Engineer: A phenylalanine in a loop near the start of the chain stands out at this site, among several other aromatic rings. The target is a surface protein from Psittacicella gerlachiana, possibly just one domain of it, and the design is a 76-residue minibinder.

Target: MVATFAFTTFNGNLSRWDVSKVTNMSYMFFYAQKFNGYIKKWNVANVTNMEGMFKYALSFNVDIGKWDVSNVTNMKHMFAFAQSFNRNLNKWNVSQVTNMQGTFFYACAFNGNVSTWDVSKVTNMSGMFKKVPTLEVI

Starting design: MTKEEIKARIEEIISKPVTKEEGKELRKLGFELFDKIEQEAKELGIDDMYEFQKKYNEELKVIRAAFFGPKLVLEL

Here is the predicted structure of the unmutated complex.
Amino acid sequence: MVATFAFTTFNGNLSRWDVSKVTNMSYMFFYAQKFNGYIKKWNVANVTNMEGMFKYALSFNVDIGKWDVSNVTNMKHMFAFAQSFNRNLNKWNVSQVTNMQGTFFYACAFNGNVSTWDVSKVTNMSGMFKKVPTLEVI
Amino acid sequence: MTKEEIKARIEEIISKPVTKEEGKELRKLGFELFDKIEQEAKELGIDDMYEFQKKYNEELKVIRAAFFGPKLVLEL
Repeated sequence: MVATFAFTTFNGNLSRWDVSKVTNMSYMFFYAQKFNGYIKKWNVANVTNMEGMFKYALSFNVDIGKWDVSNVTNMKHMFAFAQSFNRNLNKWNVSQVTNMQGTFFYACAFNGNVSTWDVSKVTNMSGMFKKVPTLEVI
Repeated sequence: MTKEEIKARIEEIISKPVTKEEGKELRKLGFELFDKIEQEAKELGIDDMYEFQKKYNEELKVIRAAFFGPKLVLEL
């Protein structure tokens, strides 16, 4: 479901969508400026690619902290410029992620807990917390 | 391609019924145009979203058409 809602003005309820077989959600809500719809209960367990999924999703702040992201390998730019996003992600298993380049680049509101993250397989963290006031120094 | 060339190519494709292959090209062109304006904004020091949207209003409209254009033509 690559870029399915890119540039959408849609802010409806997507809770009935069965995404359980989706493997690629890259750029799904790219520049979806008003989207803050109900996706909290989506089964994302088969997703491997979340690159840019909420890049420029300016209003997005859904509590996705219970998503099973254990198969994700690519989080490049996932929340870049997601300027309202501020949820705890401490329960996310990110141990298979290899790319976190710019994951929170300019995510200026982000102060969620990521202290539990196992980033031992990550090979690119450049710009991960740029302009994130509480995390930039890492 | 320059951002002007990319914009003109998108506008050309959407000016008529869009083929399946042209729909794939539109998505690629949409990403390319966004990359161009994002890079230009970085070079100009524009990191405020209001200023970005104001400066690139024309390009953002074309990019939106590139992502939605193929879906609007499927049933004609």

How do the two meet?

Analyst: The binder's second and third helices lie against the target's loops. That phenylalanine, target Phe7, touches the binder's Phe34, Leu60, Ile63, Arg64, Phe67 and Phe68. All structures here, and all verdicts on whether binding strengthens, weakens or holds, come from computation rather than measurement.

Engineer: What does the trial of F31M/F34Y show?

Analyst: Predicted affinity falls sharply. Both positions are in helix 2, where Phe31 packs against target Ala3, Tyr27 and Phe30, and Phe34 against target Phe7, Phe30, Tyr31 and Tyr56. Losing one ring and adding a hydroxyl to the other may disturb this aromatic cluster, but the variant has no reliable pose to inspect.

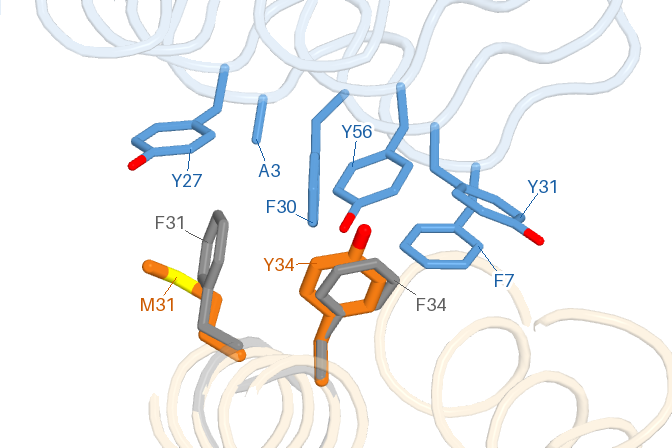
F31M/F34Y overlaid on the earlier pose near target Phe7, Tyr27 and Phe30, with old side chains gray, new ones orange and target residues blue. Here and below, any dashes link polar atoms that lie close in one sampled model; the text goes by what most predictions agree on, which may be fewer bonds.

Engineer: And F31L/L60Y/I63V?

Analyst: It ranks far lower. In helix 3, Leu60 normally rests on target Phe7 and Tyr31, and Ile63 on Phe7. Tyrosine could crowd that spot while the smaller residues at 31 and 63 leave gaps, though no dependable complex emerges to confirm it.

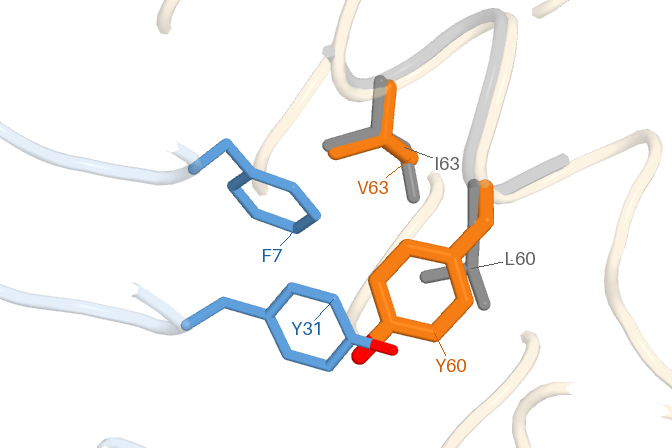
L60Y and I63V superimposed on the earlier pose, beside target Phe7 and Tyr31.

Engineer: What about F34Y/F68A?

Analyst: The pair is expected to hurt badly, and its placement is uncertain. Alanine removes a helix 3 ring that lies on target Phe7 and Thr8. Both variants containing F34Y fare poorly, so the hydroxyl may be unwelcome, but each carries a second mutation.

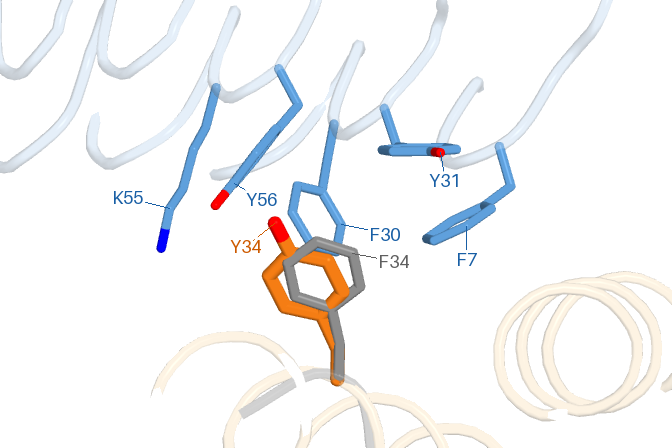
F34Y placed on the earlier pose among target Phe7, Phe30, Tyr31 and Tyr56.

Engineer: How does F31K/Q53L fare?

Analyst: Computed binding goes down steeply, with no trustworthy pose. Lysine puts a charge where Phe31 meets a largely nonpolar patch, and leucine cannot make the hydrogen bond from Gln53, in helix 3, to target Tyr31. Either could be costly.

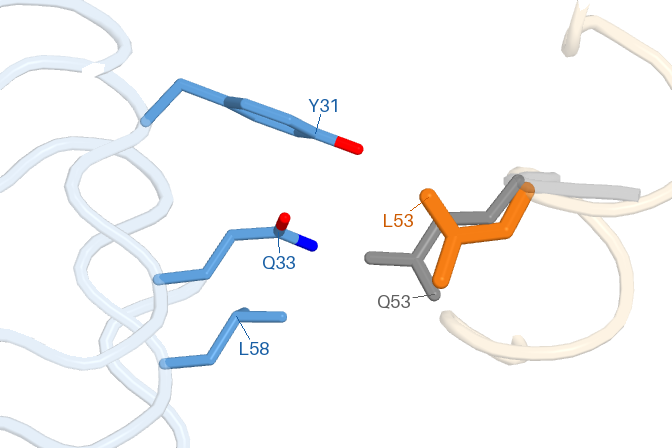
Q53L overlaid on the earlier pose near target Tyr31, Gln33 and Leu58.

Engineer: Take R64S/F67Q.

Analyst: It is computed to be very unfavorable. In helix 3, Arg64 lies against target Phe7 and hydrogen bonds to its backbone, while Phe67 covers target Ala6, Phe7 and Phe30. Smaller polar side chains would probably leave that surface poorly covered, although the variant's position is unresolved.

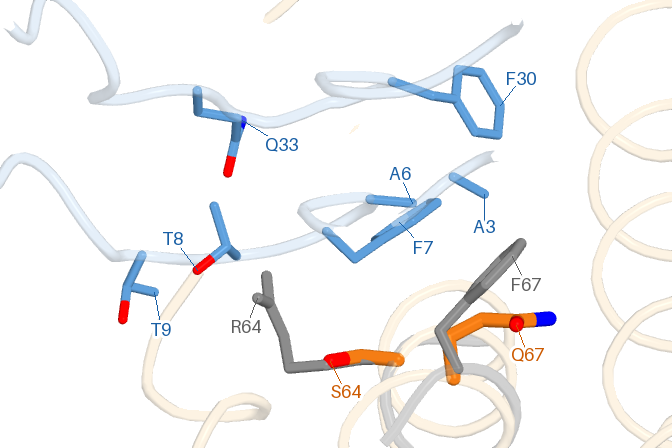
R64S/F67Q superimposed on the earlier pose around target Ala6, Phe7 and Phe30.

Engineer: What happens with K42A/K71F?

Analyst: Predicted affinity rises, making this the best design so far, and both mutations carry forward. Position 42, in helix 2, has no lasting target contact before or after. In helix 3, Lys71's hydrogen bond to the backbone of target Thr4 disappears, and Phe71 finds no stable partner. The contacts do not explain the gain.

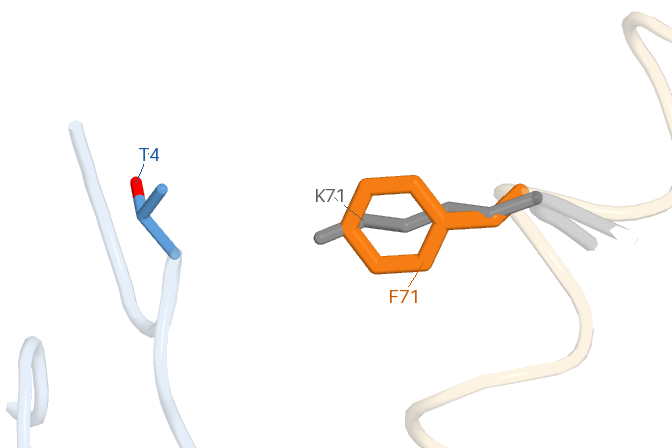
K71F beside target Thr4.

Engineer: On that design, what does M49E/R64S do?

Analyst: It ranks much lower. Met49, in helix 3, packs against target Tyr56, Leu58 and Phe81. Glutamate keeps the first two and hydrogen bonds to target Tyr31, but loses Phe81. Ser64 hardly reaches target Phe7, which arginine leans on. Binder Gln53 adds a hydrogen bond to target Gln33, yet the new polar contacts apparently cannot replace the lost packing.

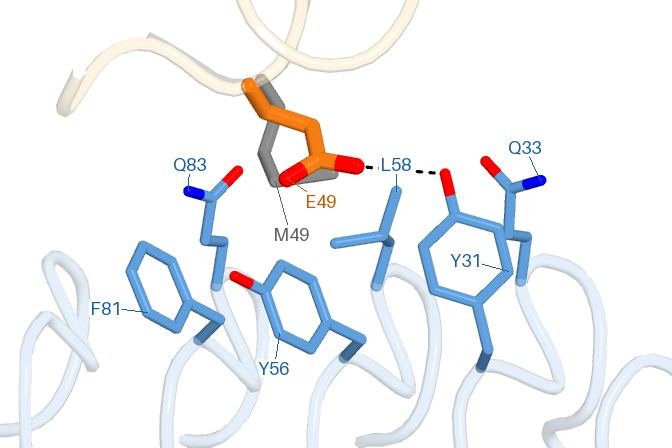
M49E among target Tyr31, Tyr56, Leu58 and Phe81.

Engineer: And F31M/I63V?

Analyst: Computed binding drops a long way. Met31 still touches target Tyr27 and Phe30 but misses Ala3, and the shorter Val63 stays on target Phe7. Farther off, binder Met49 loses target Phe81. These hydrophobic replacements seem to fit less snugly, though their effects cannot be separated.

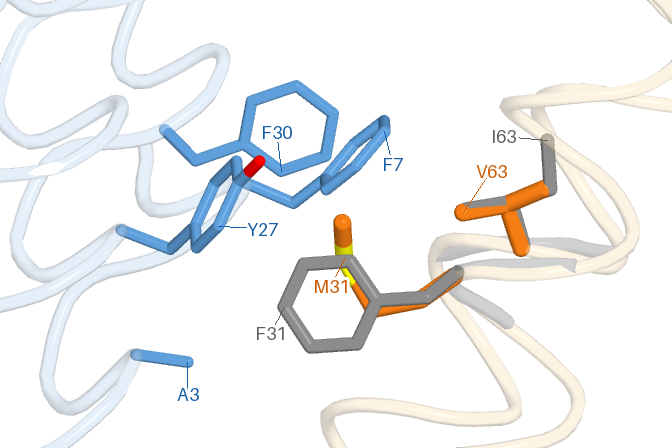
F31M/I63V with target Ala3, Phe7, Tyr27 and Phe30.

Engineer: What comes of Y50S/R64K/P70A?

Analyst: Predicted affinity rises substantially, so all three helix 3 mutations carry forward into the best design so far. Lys64 packs against target Phe7 as arginine does, and positions 50 and 70 have no persistent target contact either way. Binder Phe71 and Glu75 now settle onto target Thr4. Removing a proline may let the end of the helix form better, but no variant isolates that mutation.

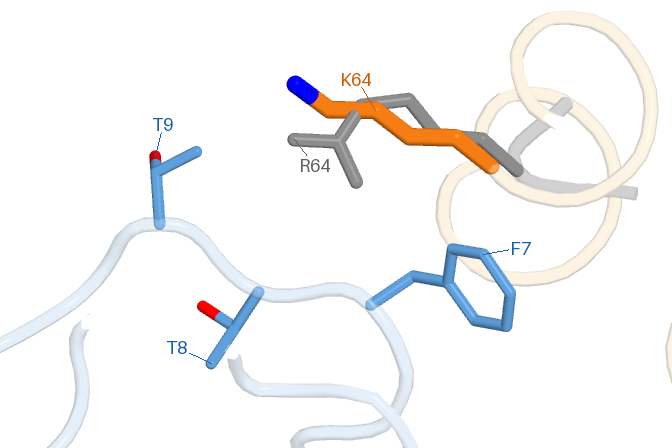
R64K next to target Phe7, Thr8 and Thr9.

Engineer: From there, how about F31L/E38L/K64R?

Analyst: That is expected to hurt severely, and no convincing pose results. Glu38, in helix 2, forms a salt bridge with target Lys55 and both hydrogen bonds to and packs on target Tyr56. Leucine can make neither polar interaction, and the ring at 31 goes too, so the result says little about restoring Arg64.

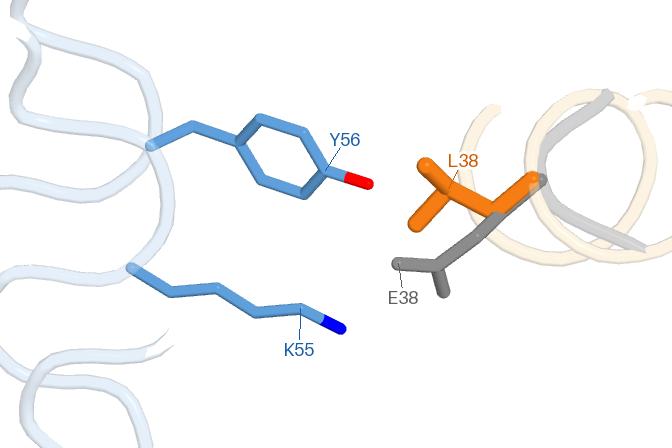
E38L laid over the earlier pose by target Lys55 and Tyr56.

Engineer: What about R27Q/L60M/F71N?

Analyst: It ranks lower. Arg27, in helix 2, hydrogen bonds to the backbone of target Val2, whereas the shorter glutamine only grazes Val2 and Ala3. Met60 keeps leucine's partners, and Asn71 trades packing on target Thr4 for a hydrogen bond to its backbone. Binder Phe31 also loses target Ala3, and Glu75 loses Thr4, suggesting a looser hold on the target's N-terminal stretch.

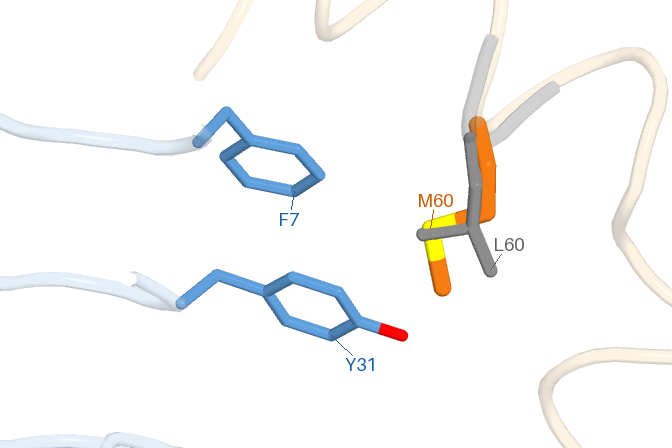
L60M against target Phe7 and Tyr31.

Engineer: How does D47E/I63V compare?

Analyst: Computed binding goes down. Asp47, in the loop between helices 2 and 3, packs on target Tyr106 and hydrogen bonds to it. Glutamate keeps only the packing, perhaps because its extra carbon misplaces the carboxylate. Val63 still meets target Phe7, but may share the blame.

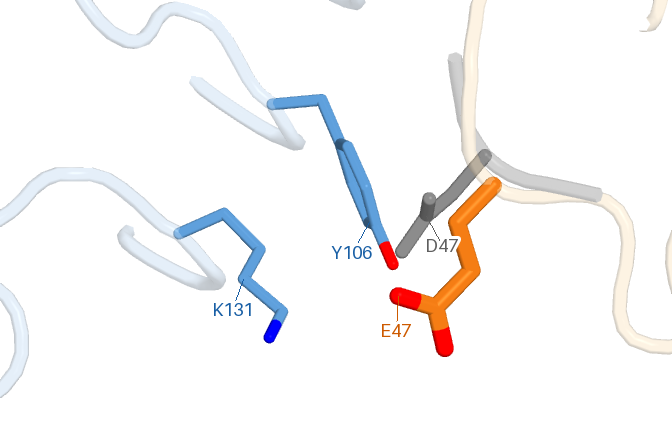
D47E near target Tyr106 and Lys131.

Engineer: And R27K/F31M/E38R?

Analyst: Predicted affinity falls heavily, leaving no credible arrangement. Arginine at 38 would face target Lys55 with a like charge in place of a salt bridge. Lys27 might also miss the backbone of target Val2, and Met31 lacks the flat ring that meets target Tyr27 and Phe30.

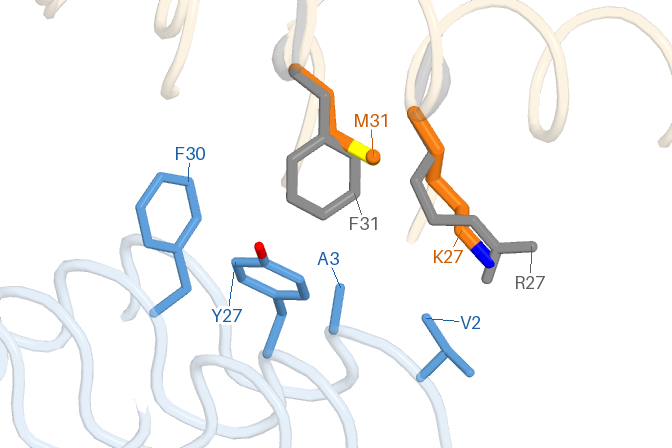
R27K and F31M overlaid on the earlier pose near target Val2, Ala3, Tyr27 and Phe30.

Engineer: What does E38D/I63V/F71R give?

Analyst: The combination is computed to be strongly unfavorable. Asp38 keeps the salt bridge to target Lys55 and the hydrogen bond to Tyr56, but no longer packs on that ring. Val63 remains on target Phe7. Arg71 swaps packing for hydrogen bonds to the backbone of target Thr4 and Ala6. Binder Leu76 picks up Thr4 as Glu75 leaves it, and Arg27 loses its bond to target Val2. Keeping the charge at 38 is not enough in this combination.

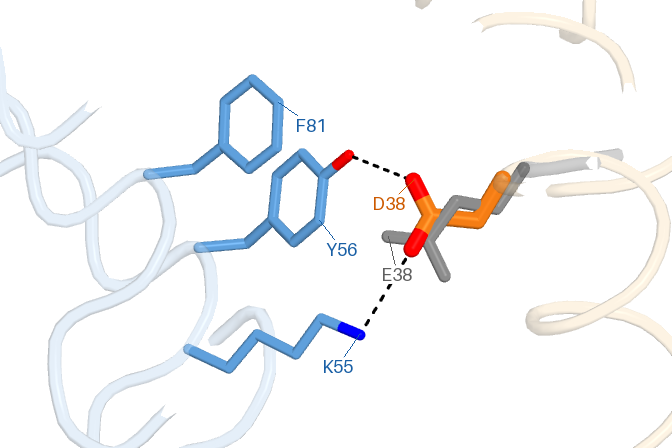
E38D with target Lys55, Tyr56 and Phe81.

Engineer: How about F34L/E38Y/F67V?

Analyst: It ranks far below the best design so far, and cannot be placed with confidence. Phe34 and Phe67 both meet target Phe7 and Phe30, so smaller aliphatic residues probably hollow out the interface. Tyr38 also lacks the charge to pair with target Lys55.

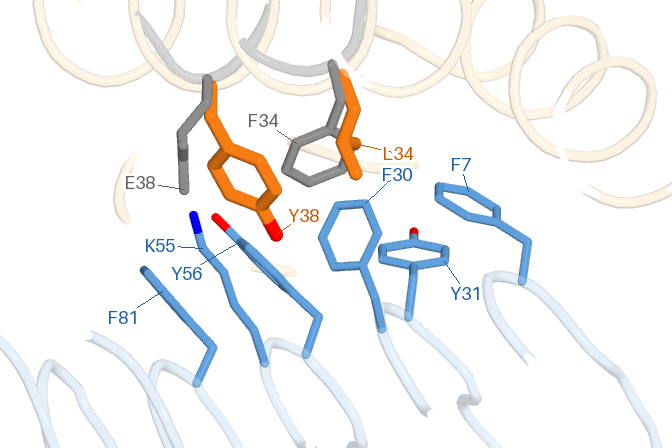
F34L and E38Y superimposed on the earlier pose near target Phe7, Phe30, Lys55 and Tyr56.

Engineer: And D47E/L60I?

Analyst: This is expected to hurt. Glu47 again touches target Tyr106 without the hydrogen bond, while Ile60 keeps leucine's contacts with target Phe7 and Tyr31. The repeated loss suggests aspartate has the better length, though neither trial changes it alone.

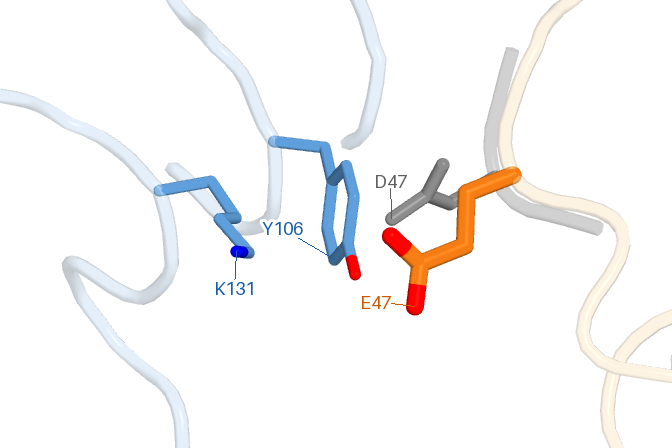
D47E alongside target Tyr106 and Lys131.

Engineer: What is the result for F67L/E75Y?

Analyst: Predicted affinity falls. Phe67 here spans target Ala3, Ala6, Phe7 and Phe30, but leucine reaches only the rings. Near the end of helix 3, Tyr75 gives up glutamate's contact with target Thr4 to pack on Met1 and hydrogen bond to the Val2 backbone, while binder Arg27 loses its own bond there. The new contacts appear not to repay the losses.

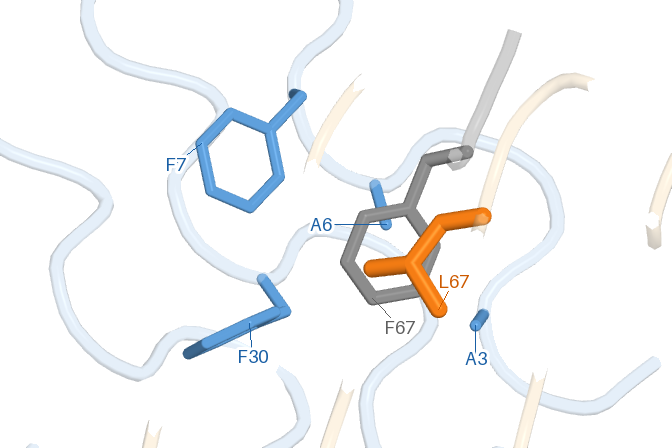
F67L among target Ala3, Ala6, Phe7 and Phe30.

Engineer: What about F31T/K64T?

Analyst: Computed binding goes down markedly, with no well-defined complex. Threonine is probably too short to replace either Phe31's ring against target Tyr27 and Phe30 or Lys64's long chain against target Phe7.

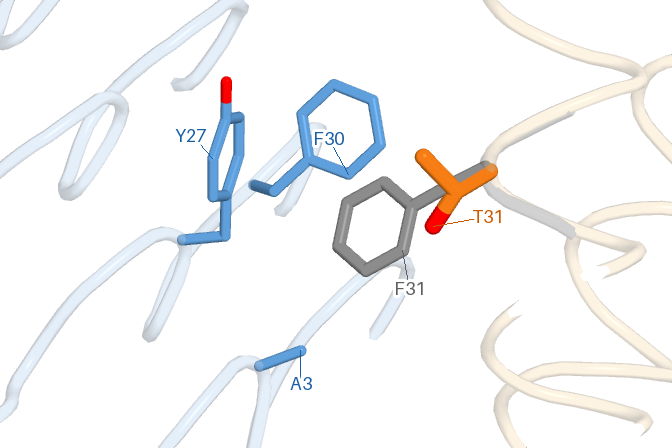
F31T set on the earlier pose by target Ala3, Tyr27 and Phe30.

Engineer: And Q53I/L60M/I63T?

Analyst: It ranks much lower. Ile53 packs on target Tyr31 in place of glutamine's hydrogen bond. Met60 and Thr63 retain their partners, though threonine brings a hydroxyl up to target Phe7. Binder Phe34 loses target Tyr31 and Arg27 loses its bond to target Val2, hinting that the fit shifts beyond the mutated sites.

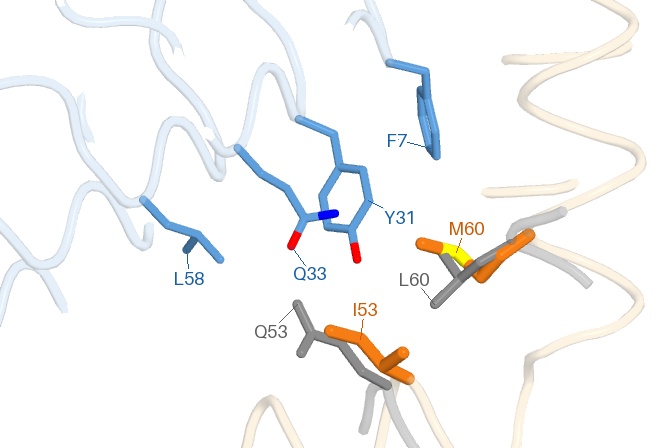
Q53I and L60M near target Phe7, Tyr31, Gln33 and Leu58.

Engineer: Which design comes out best overall?

Analyst: The one carrying K42A/Y50S/R64K/P70A/K71F. It ranks far above the start and has a confidently predicted interface.

Final design: MTKEEIKARIEEIISKPVTKEEGKELRKLGFELFDKIEQEAAELGIDDMSEFQKKYNEELKVIKAAFFGAFLVLEL

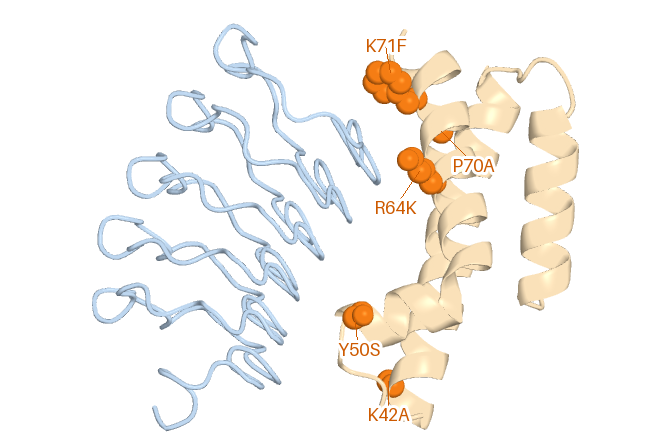
The final complex, with the target pale blue, the binder pale orange and side chains that differ from the start as orange spheres.

Engineer: So what does this target want from a binder?

Analyst: The predictions favor broad nonpolar coverage of its aromatic loops. On the binder, that means phenylalanines at 31, 34 and 67 against target Phe7, Tyr27, Phe30, Tyr31 and Tyr56, with Leu60, Ile63 and a long side chain such as Lys64 around target Phe7. Met49 covers target Tyr56, Leu58 and Phe81.

They also favor polar partners of suitable length: binder Arg27 for the backbone of target Val2, Glu38 for target Lys55 and Tyr56, Asp47 for target Tyr106, and Gln53 for target Tyr31. Helix 3 does best with alanine at 70 and with Phe71 and Glu75 resting on target Thr4.

Since every trial combines mutations, these preferences are inferences. The computed results argue against shrinking the central rings, shortening the side chains around target Phe7, putting charge on the hydrophobic patches, removing the acid opposite target Lys55, or giving up packing for extra hydrogen bonds.